The target is an AsnC family transcriptional regulator from Ignicoccus, possibly a single domain of it.

Target sequence: MARVYLLIKTESGMEEKVYQALKGLDYVSRVDIVTGPYDVIAIFEADSLSKIEDYILNKVRKSEGIRETTTLIALTA

Starting nanobody, numbered sequentially along the chain: QVQLQESGGGLVQAGDSLRLSCAASGRTDSINAMGWFRQAPGKEREFVAASGSGPYYADSVKGRFTISRNNAKNTVYLQMNSLKPEDTAVYYCVAALSLLLIVLNPDGAAPYWGQGTQVTVSS

All structures here are computed, and each effect on binding comes from a calculation rather than an experiment.

## Mutant 1: L100→Y

What does tyrosine do at position 100 of the nanobody's CDR3 loop?

Prediction: The mutant comes out behind the starting design, our initial template. L100 nestles among target residues V4, E53, I56, L57 and T71, a largely nonpolar patch spanning helix and strands. With tyrosine, no reliable binding arrangement emerges. The ring and its hydroxyl may be too bulky and polar for this spot.

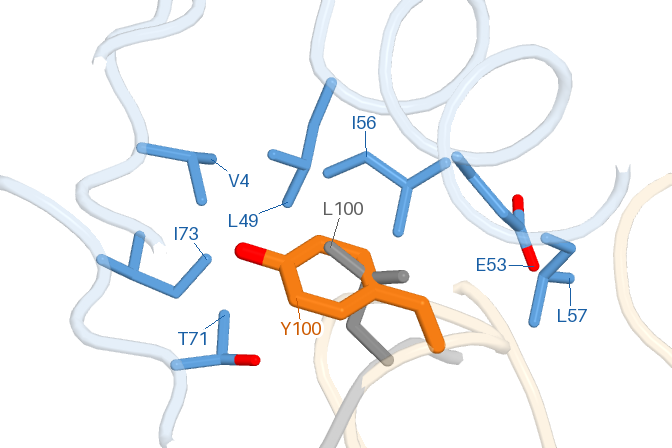
L100→Y near target V4, I56, L57 and T71, with the old side chain gray, the new one orange and target residues blue. Each close-up shows one of several predicted models, with close polar atoms joined by dashes; the text goes by what most predictions agree on, which may be fewer bonds.

## Mutant 2: S98→A

What happens when CDR3's S98 becomes alanine?

Prediction: The substitution is expected to hurt. The serine rests against target L49 and hydrogen bonds to target E53. Alanine has no hydroxyl to offer that carboxylate, which may be why the mutant cannot be placed on the target with confidence.

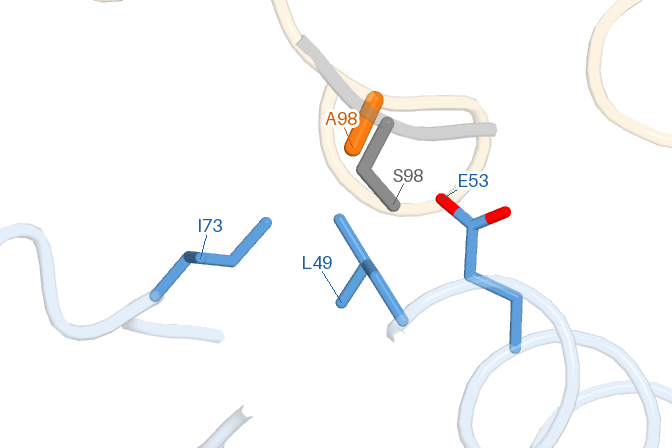
S98→A with target L49, E53 and I73.

## Mutant 3: L104→N

How does a polar side chain fare at CDR3 position 104?

Prediction: The effect is about neutral, so the template stays. Leucine lies against target L57 and R61, whereas asparagine hydrogen bonds to target R61 and T71. Meanwhile, the nanobody's N105 loses its bond to the T71 side chain. The gains and losses seem to cancel.

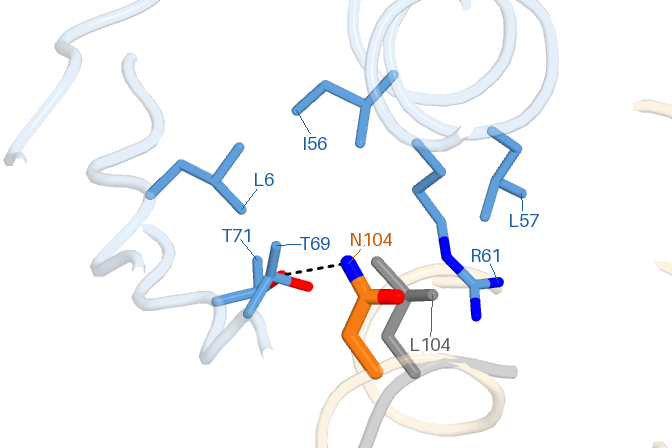
L104→N with target L57, R61 and T71.

## Mutant 4: P55→T/D107→P

What follows from removing a proline in CDR2 and adding one in CDR3?

Prediction: This pair comes out far ahead and becomes the template. Neither position holds a steady contact with the target, before or after. Instead, other nanobody residues shift. Y56 trades its hydrogen bond to target R61 for one to D54 while leaning on R61, and L101 meets target T71. S53 loses touch with target S50, and L104 with R61.

These exchanges do not readily explain so large a gain. Proline restricts the backbone, so altered loop shape is a plausible cause, though neither substitution can be credited alone.

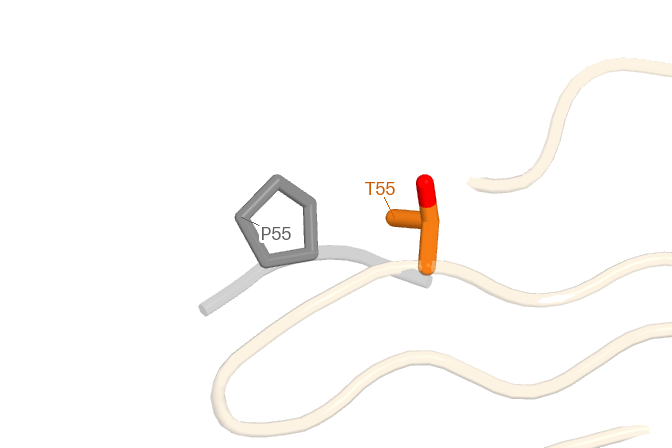
P55→T, with no target residue close enough to be drawn.

## Mutant 5: N105→Q/P106→Y

How do larger side chains fare at these neighboring CDR3 positions?

Prediction: The effect is strongly negative. N105 sits against target T71 and hydrogen bonds to both its side chain and backbone; glutamine keeps only the backbone bond. P106 lies along target E68 and T70. Tyrosine retains E68, lets go of T70 and forms a backbone-to-backbone bond with target T69. The longer amide may fit this strand poorly, or the loop may miss proline's rigidity.

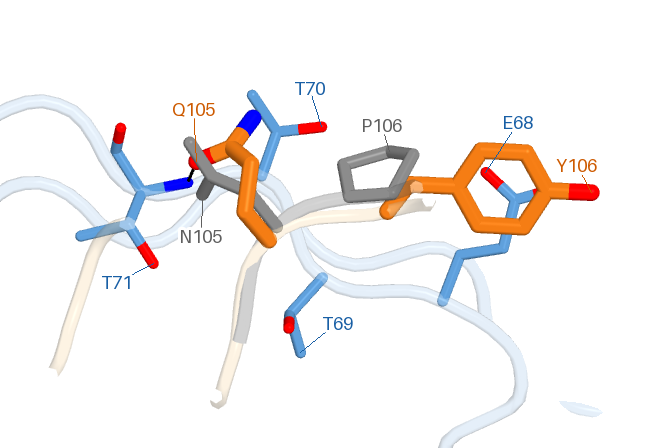
N105→Q/P106→Y with target E68, T69, T70 and T71.

## Mutant 6: S53→Y/L99→F

What do aromatic rings at CDR2 position 53 and CDR3 position 99 do?

Prediction: They put the mutant behind the template. The nanobody's S53 hydrogen bonds to target E53 and D54, whereas tyrosine simply rests against target S50 and E53. Phenylalanine keeps L99's contact with target L57 but loses both its packing and its backbone hydrogen bond with E53. The nanobody's L100 also slips away from target V4. Lost bonds to the helix's acidic residues are a likely cost, and either ring could be responsible.

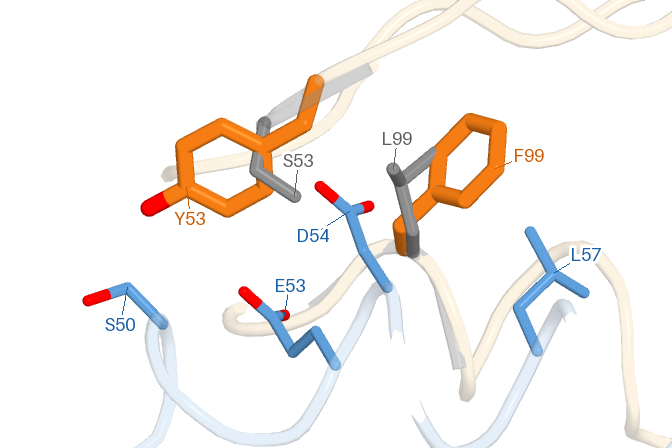
S53→Y/L99→F with target S50, E53, D54 and L57.

## Mutant 7: S98→A

How does alanine at 98 behave in the template carrying T55 and P107?

Prediction: Here it is expected to hurt badly. The serine's hydrogen bond to target E53 disappears, and alanine only grazes target L49, E53 and I73. The nanobody's S53 and Y56 both lose their bonds to target D54, and L101 leaves target T71. A new backbone bond from L100 to target E53 and contact between L104 and target R61 do not compensate. Both alanine mutants suggest that the hydroxyl helps anchor the loop.

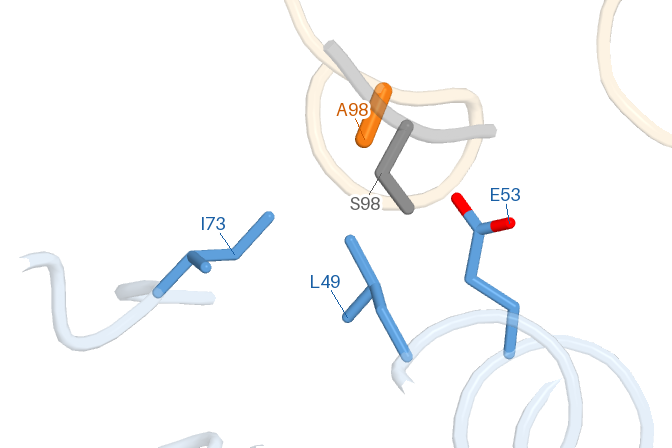
S98→A in the newer template, with target L49, E53 and I73.

## Mutant 8: L104→W

What does tryptophan bring to CDR3 position 104?

Prediction: The net effect is negative. In this template, leucine touches target L57, V60 and T69. Tryptophan gives up L57, keeps V60 and T69, and reaches target L6, I56, R61 and I66. The nanobody's Y56 loses target D54 and R61, bonding to N58 instead. The broader contact does not pay off, perhaps because accommodating the ring disturbs the surrounding fit.

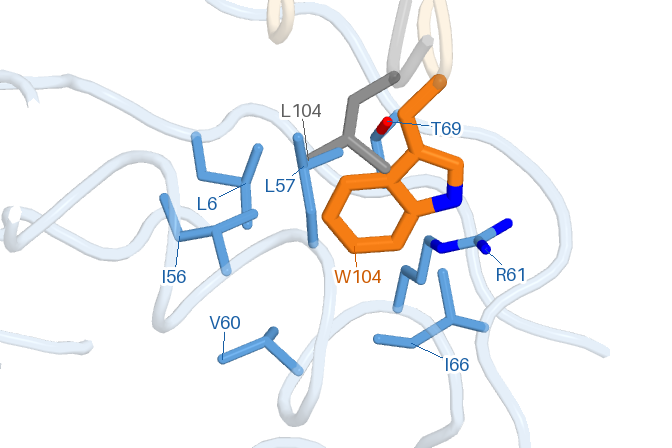
L104→W with target L6, I56, L57, V60, R61, I66 and T69.

## Mutant 9: L97→M

What changes with methionine at CDR3 position 97?

Prediction: The mutant comes out ahead and is the new template. Leucine only brushes target I73 and L75, while methionine settles against L75, a loop residue just past the strand. Its longer, flexible side chain probably closes a gap while keeping the contact nonpolar.

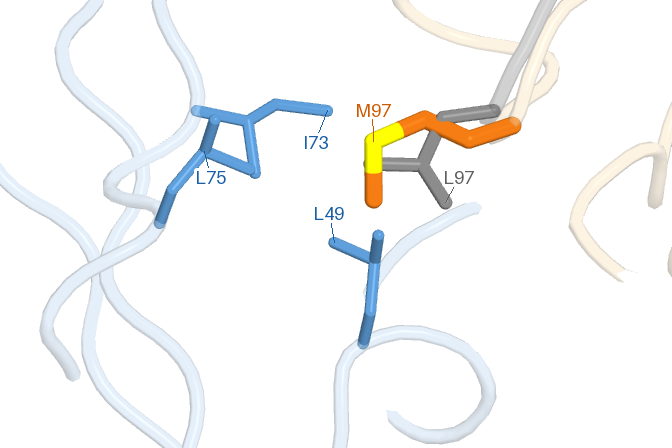
L97→M with target L49, I73 and L75.

## Mutant 10: L104→Q/N105→H

How does CDR3 respond to glutamine at 104 and histidine at 105?

Prediction: The pair is expected to hurt. Glutamine exchanges leucine's contacts with target L57 and V60 for hydrogen bonds to the backbone and side chain of target T71. Histidine gives up N105's bond to the T71 backbone, lying against target E68 and pairing backbones with T69.

Elsewhere in the nanobody, S53 and Y56 lose their bonds to target D54. Y56 also leaves R61 and bonds to N58, and L99 gains contact with target E53. Since asparagine at 104 is tolerated in the starting design, polarity there is not enough to explain the result.

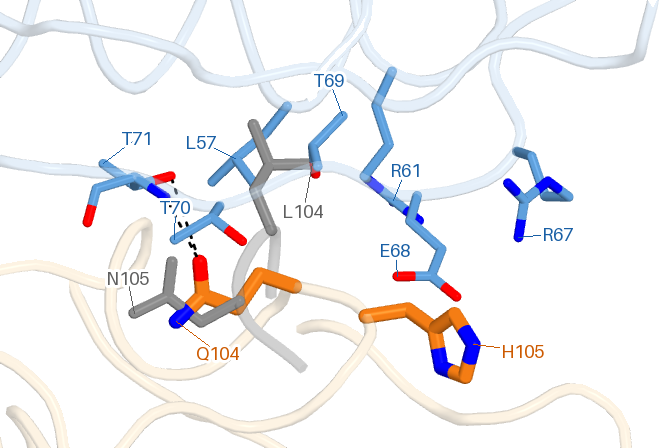
L104→Q/N105→H with target L57, E68, T69 and T71.

## Mutant 11: L100→N/L104→W

What happens when these CDR3 leucines become asparagine and tryptophan?

Prediction: The mutant falls far behind, with no dependable placement on the target. In the template, L100 fills the patch around target V4, I56 and L57, and L104 meets target L57 and V60. An amide probably suits L100's greasy surroundings poorly. However, L104→W is unfavorable by itself in an earlier template, so both may contribute.

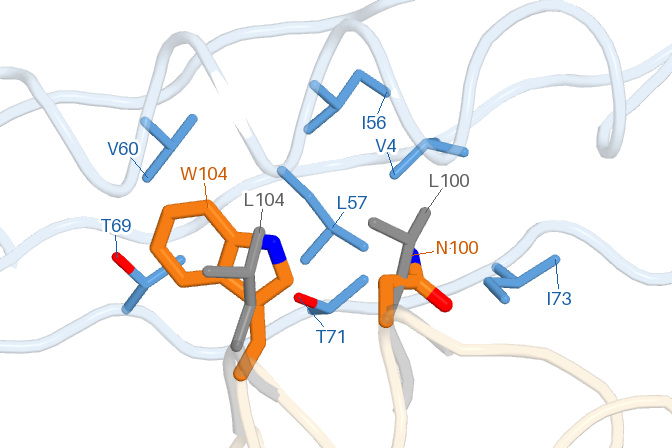
L100→N/L104→W laid onto the template's pose, with target V4, I56, L57, V60 and T71.

## Mutant 12: N105→D

What does swapping an amide for a carboxylate do at CDR3 position 105?

Prediction: The effect is positive, and D105 joins the template. Here asparagine bonds only to the backbone of target T71. Aspartate keeps that bond, adds hydrogen bonds to the T69 and T71 side chains, and nestles against T70 and T71. A short carboxylate seems well matched to these threonine hydroxyls.

Other nanobody residues adjust: Y56 leaves target D54 and R61 for a bond to N58, L104 meets target R61, and S98 loses contact with target L49.

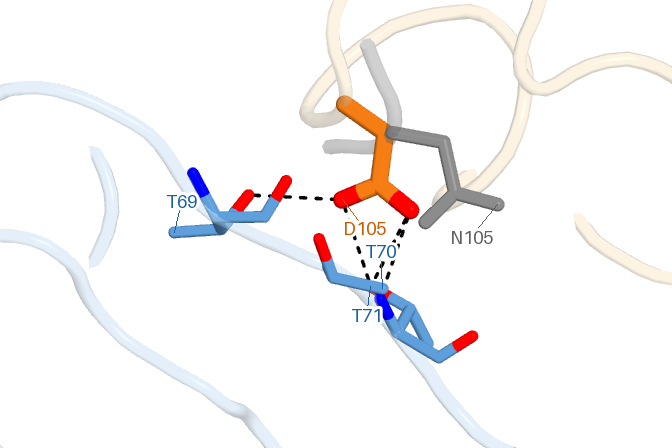
N105→D with target T69, T70 and T71.

## Mutant 13: L99→K

How does a positive charge fare at CDR3 position 99?

Prediction: Lysine is expected to hurt severely, and no convincing bound structure results. L99 lies against target L57 and bonds through its backbone to target E53. Although lysine could in principle pair with that glutamate, the position seems to need leucine's compact, nonpolar shape.

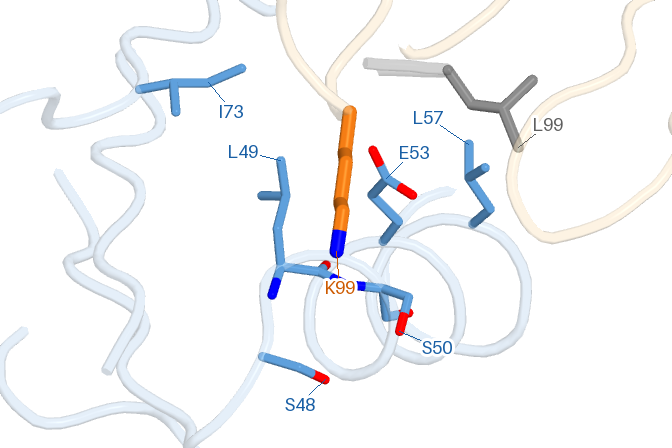
L99→K laid onto the template's pose, with target S50, E53 and L57.

## Mutant 14: Y56→W/L101→I

What comes of tryptophan in CDR2 combined with isoleucine in CDR3?

Prediction: The mutant is roughly level with the template, which stays. Y56 rests on target L57 and hydrogen bonds to N58; tryptophan loses the bond but spreads across L57, N58 and R61. L101 only skims target T71 and I73, and isoleucine skims just T71. The nanobody's L104 also reaches target L6. Wider ring contact may offset the missing bond, though the substitutions could mask each other.

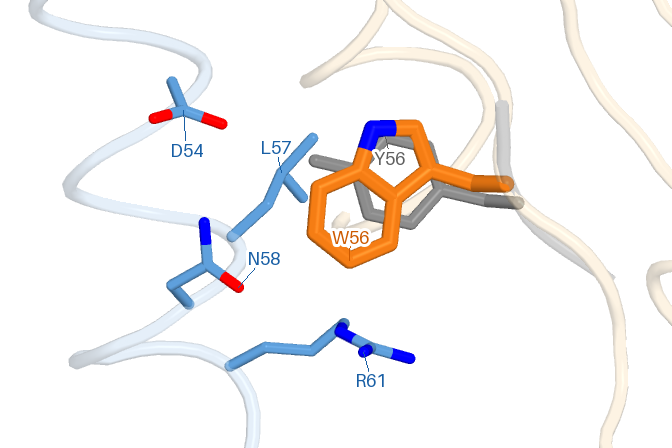
Y56→W with target D54, L57, N58 and R61.

## Mutant 15: Y56→T

What does a small hydroxyl side chain do at CDR2 position 56?

Prediction: Threonine comes out behind. Tyrosine's contact with target L57 and its bond to N58 both vanish, leaving only a glancing touch on target R61. Taken with the tryptophan mutant, this suggests that a large ring able to reach the helix matters more than having a hydroxyl.

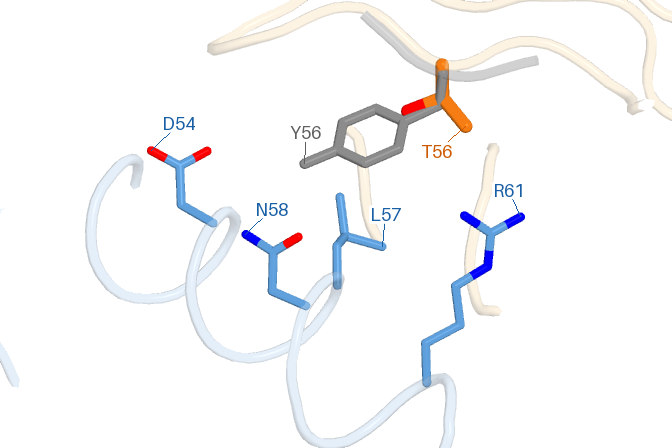
Y56→T with target L57, N58 and R61.

## Mutant 16: L99→W

How does tryptophan fare at CDR3 position 99?

Prediction: The effect is heavily negative. Tryptophan keeps contact with target L57, leans on E53 and hydrogen bonds to D54, but leucine's backbone bond to E53 is gone. The nanobody's S53 also loses its bond to target E53. Y56 moves from target N58 to R61, and L104 gains target L57. As in the phenylalanine mutant, a ring may push the loop's backbone away from the glutamate.

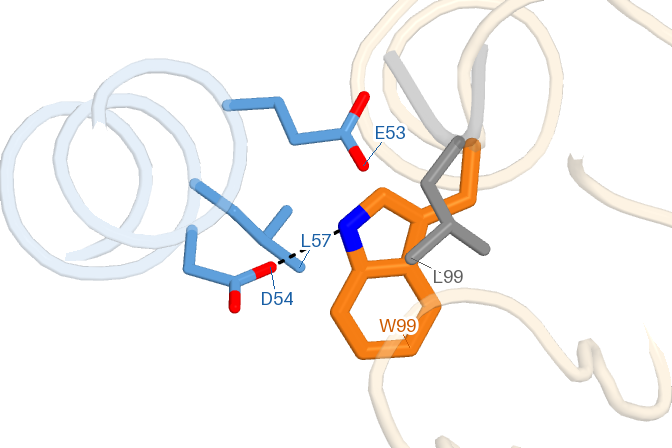
L99→W with target E53, D54 and L57.

## What this target wants

The best design carries P55→T/L97→M/N105→D/D107→P. It is predicted to bind far better than the start, with a confidently modelled interface.

Final sequence: QVQLQESGGGLVQAGDSLRLSCAASGRTDSINAMGWFRQAPGKEREFVAASGSGTYYADSVKGRFTISRNNAKNTVYLQMNSLKPEDTAVYYCVAAMSLLLIVLDPPGAAPYWGQGTQVTVSS

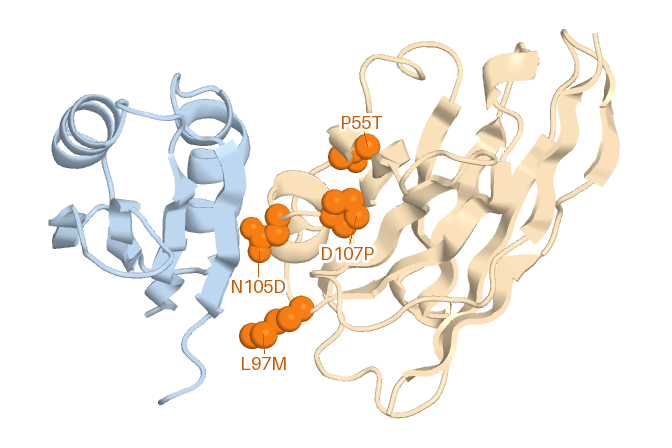
The whole final complex, with the target pale blue, the nanobody pale orange and side chains that differ from the start as orange spheres.

The predictions favor a core of medium-sized nonpolar side chains in CDR3: leucine at 99 against target L57, leucine at 100 among target I56, L57 and T71, and methionine at 97 reaching target I73 and L75. The nanobody's V103 and L104 add contact near target R61, although 104 tolerates asparagine in the starting design.

Around that core, they favor short polar side chains. The nanobody's S98, S53 and the backbone of L99 all hydrogen bond to target E53, while D105 engages target T69 and T71. Nanobody position 56 appears to need an aromatic ring over target L57, and the T55/P107 pair is worth keeping together, probably for loop shape.

The predictions argue against removing the hydroxyl at 98, shrinking 56, placing lysine at 99, or putting large rings at 99, 100 or 104. On this surface, touching more of the target does not by itself improve predicted binding.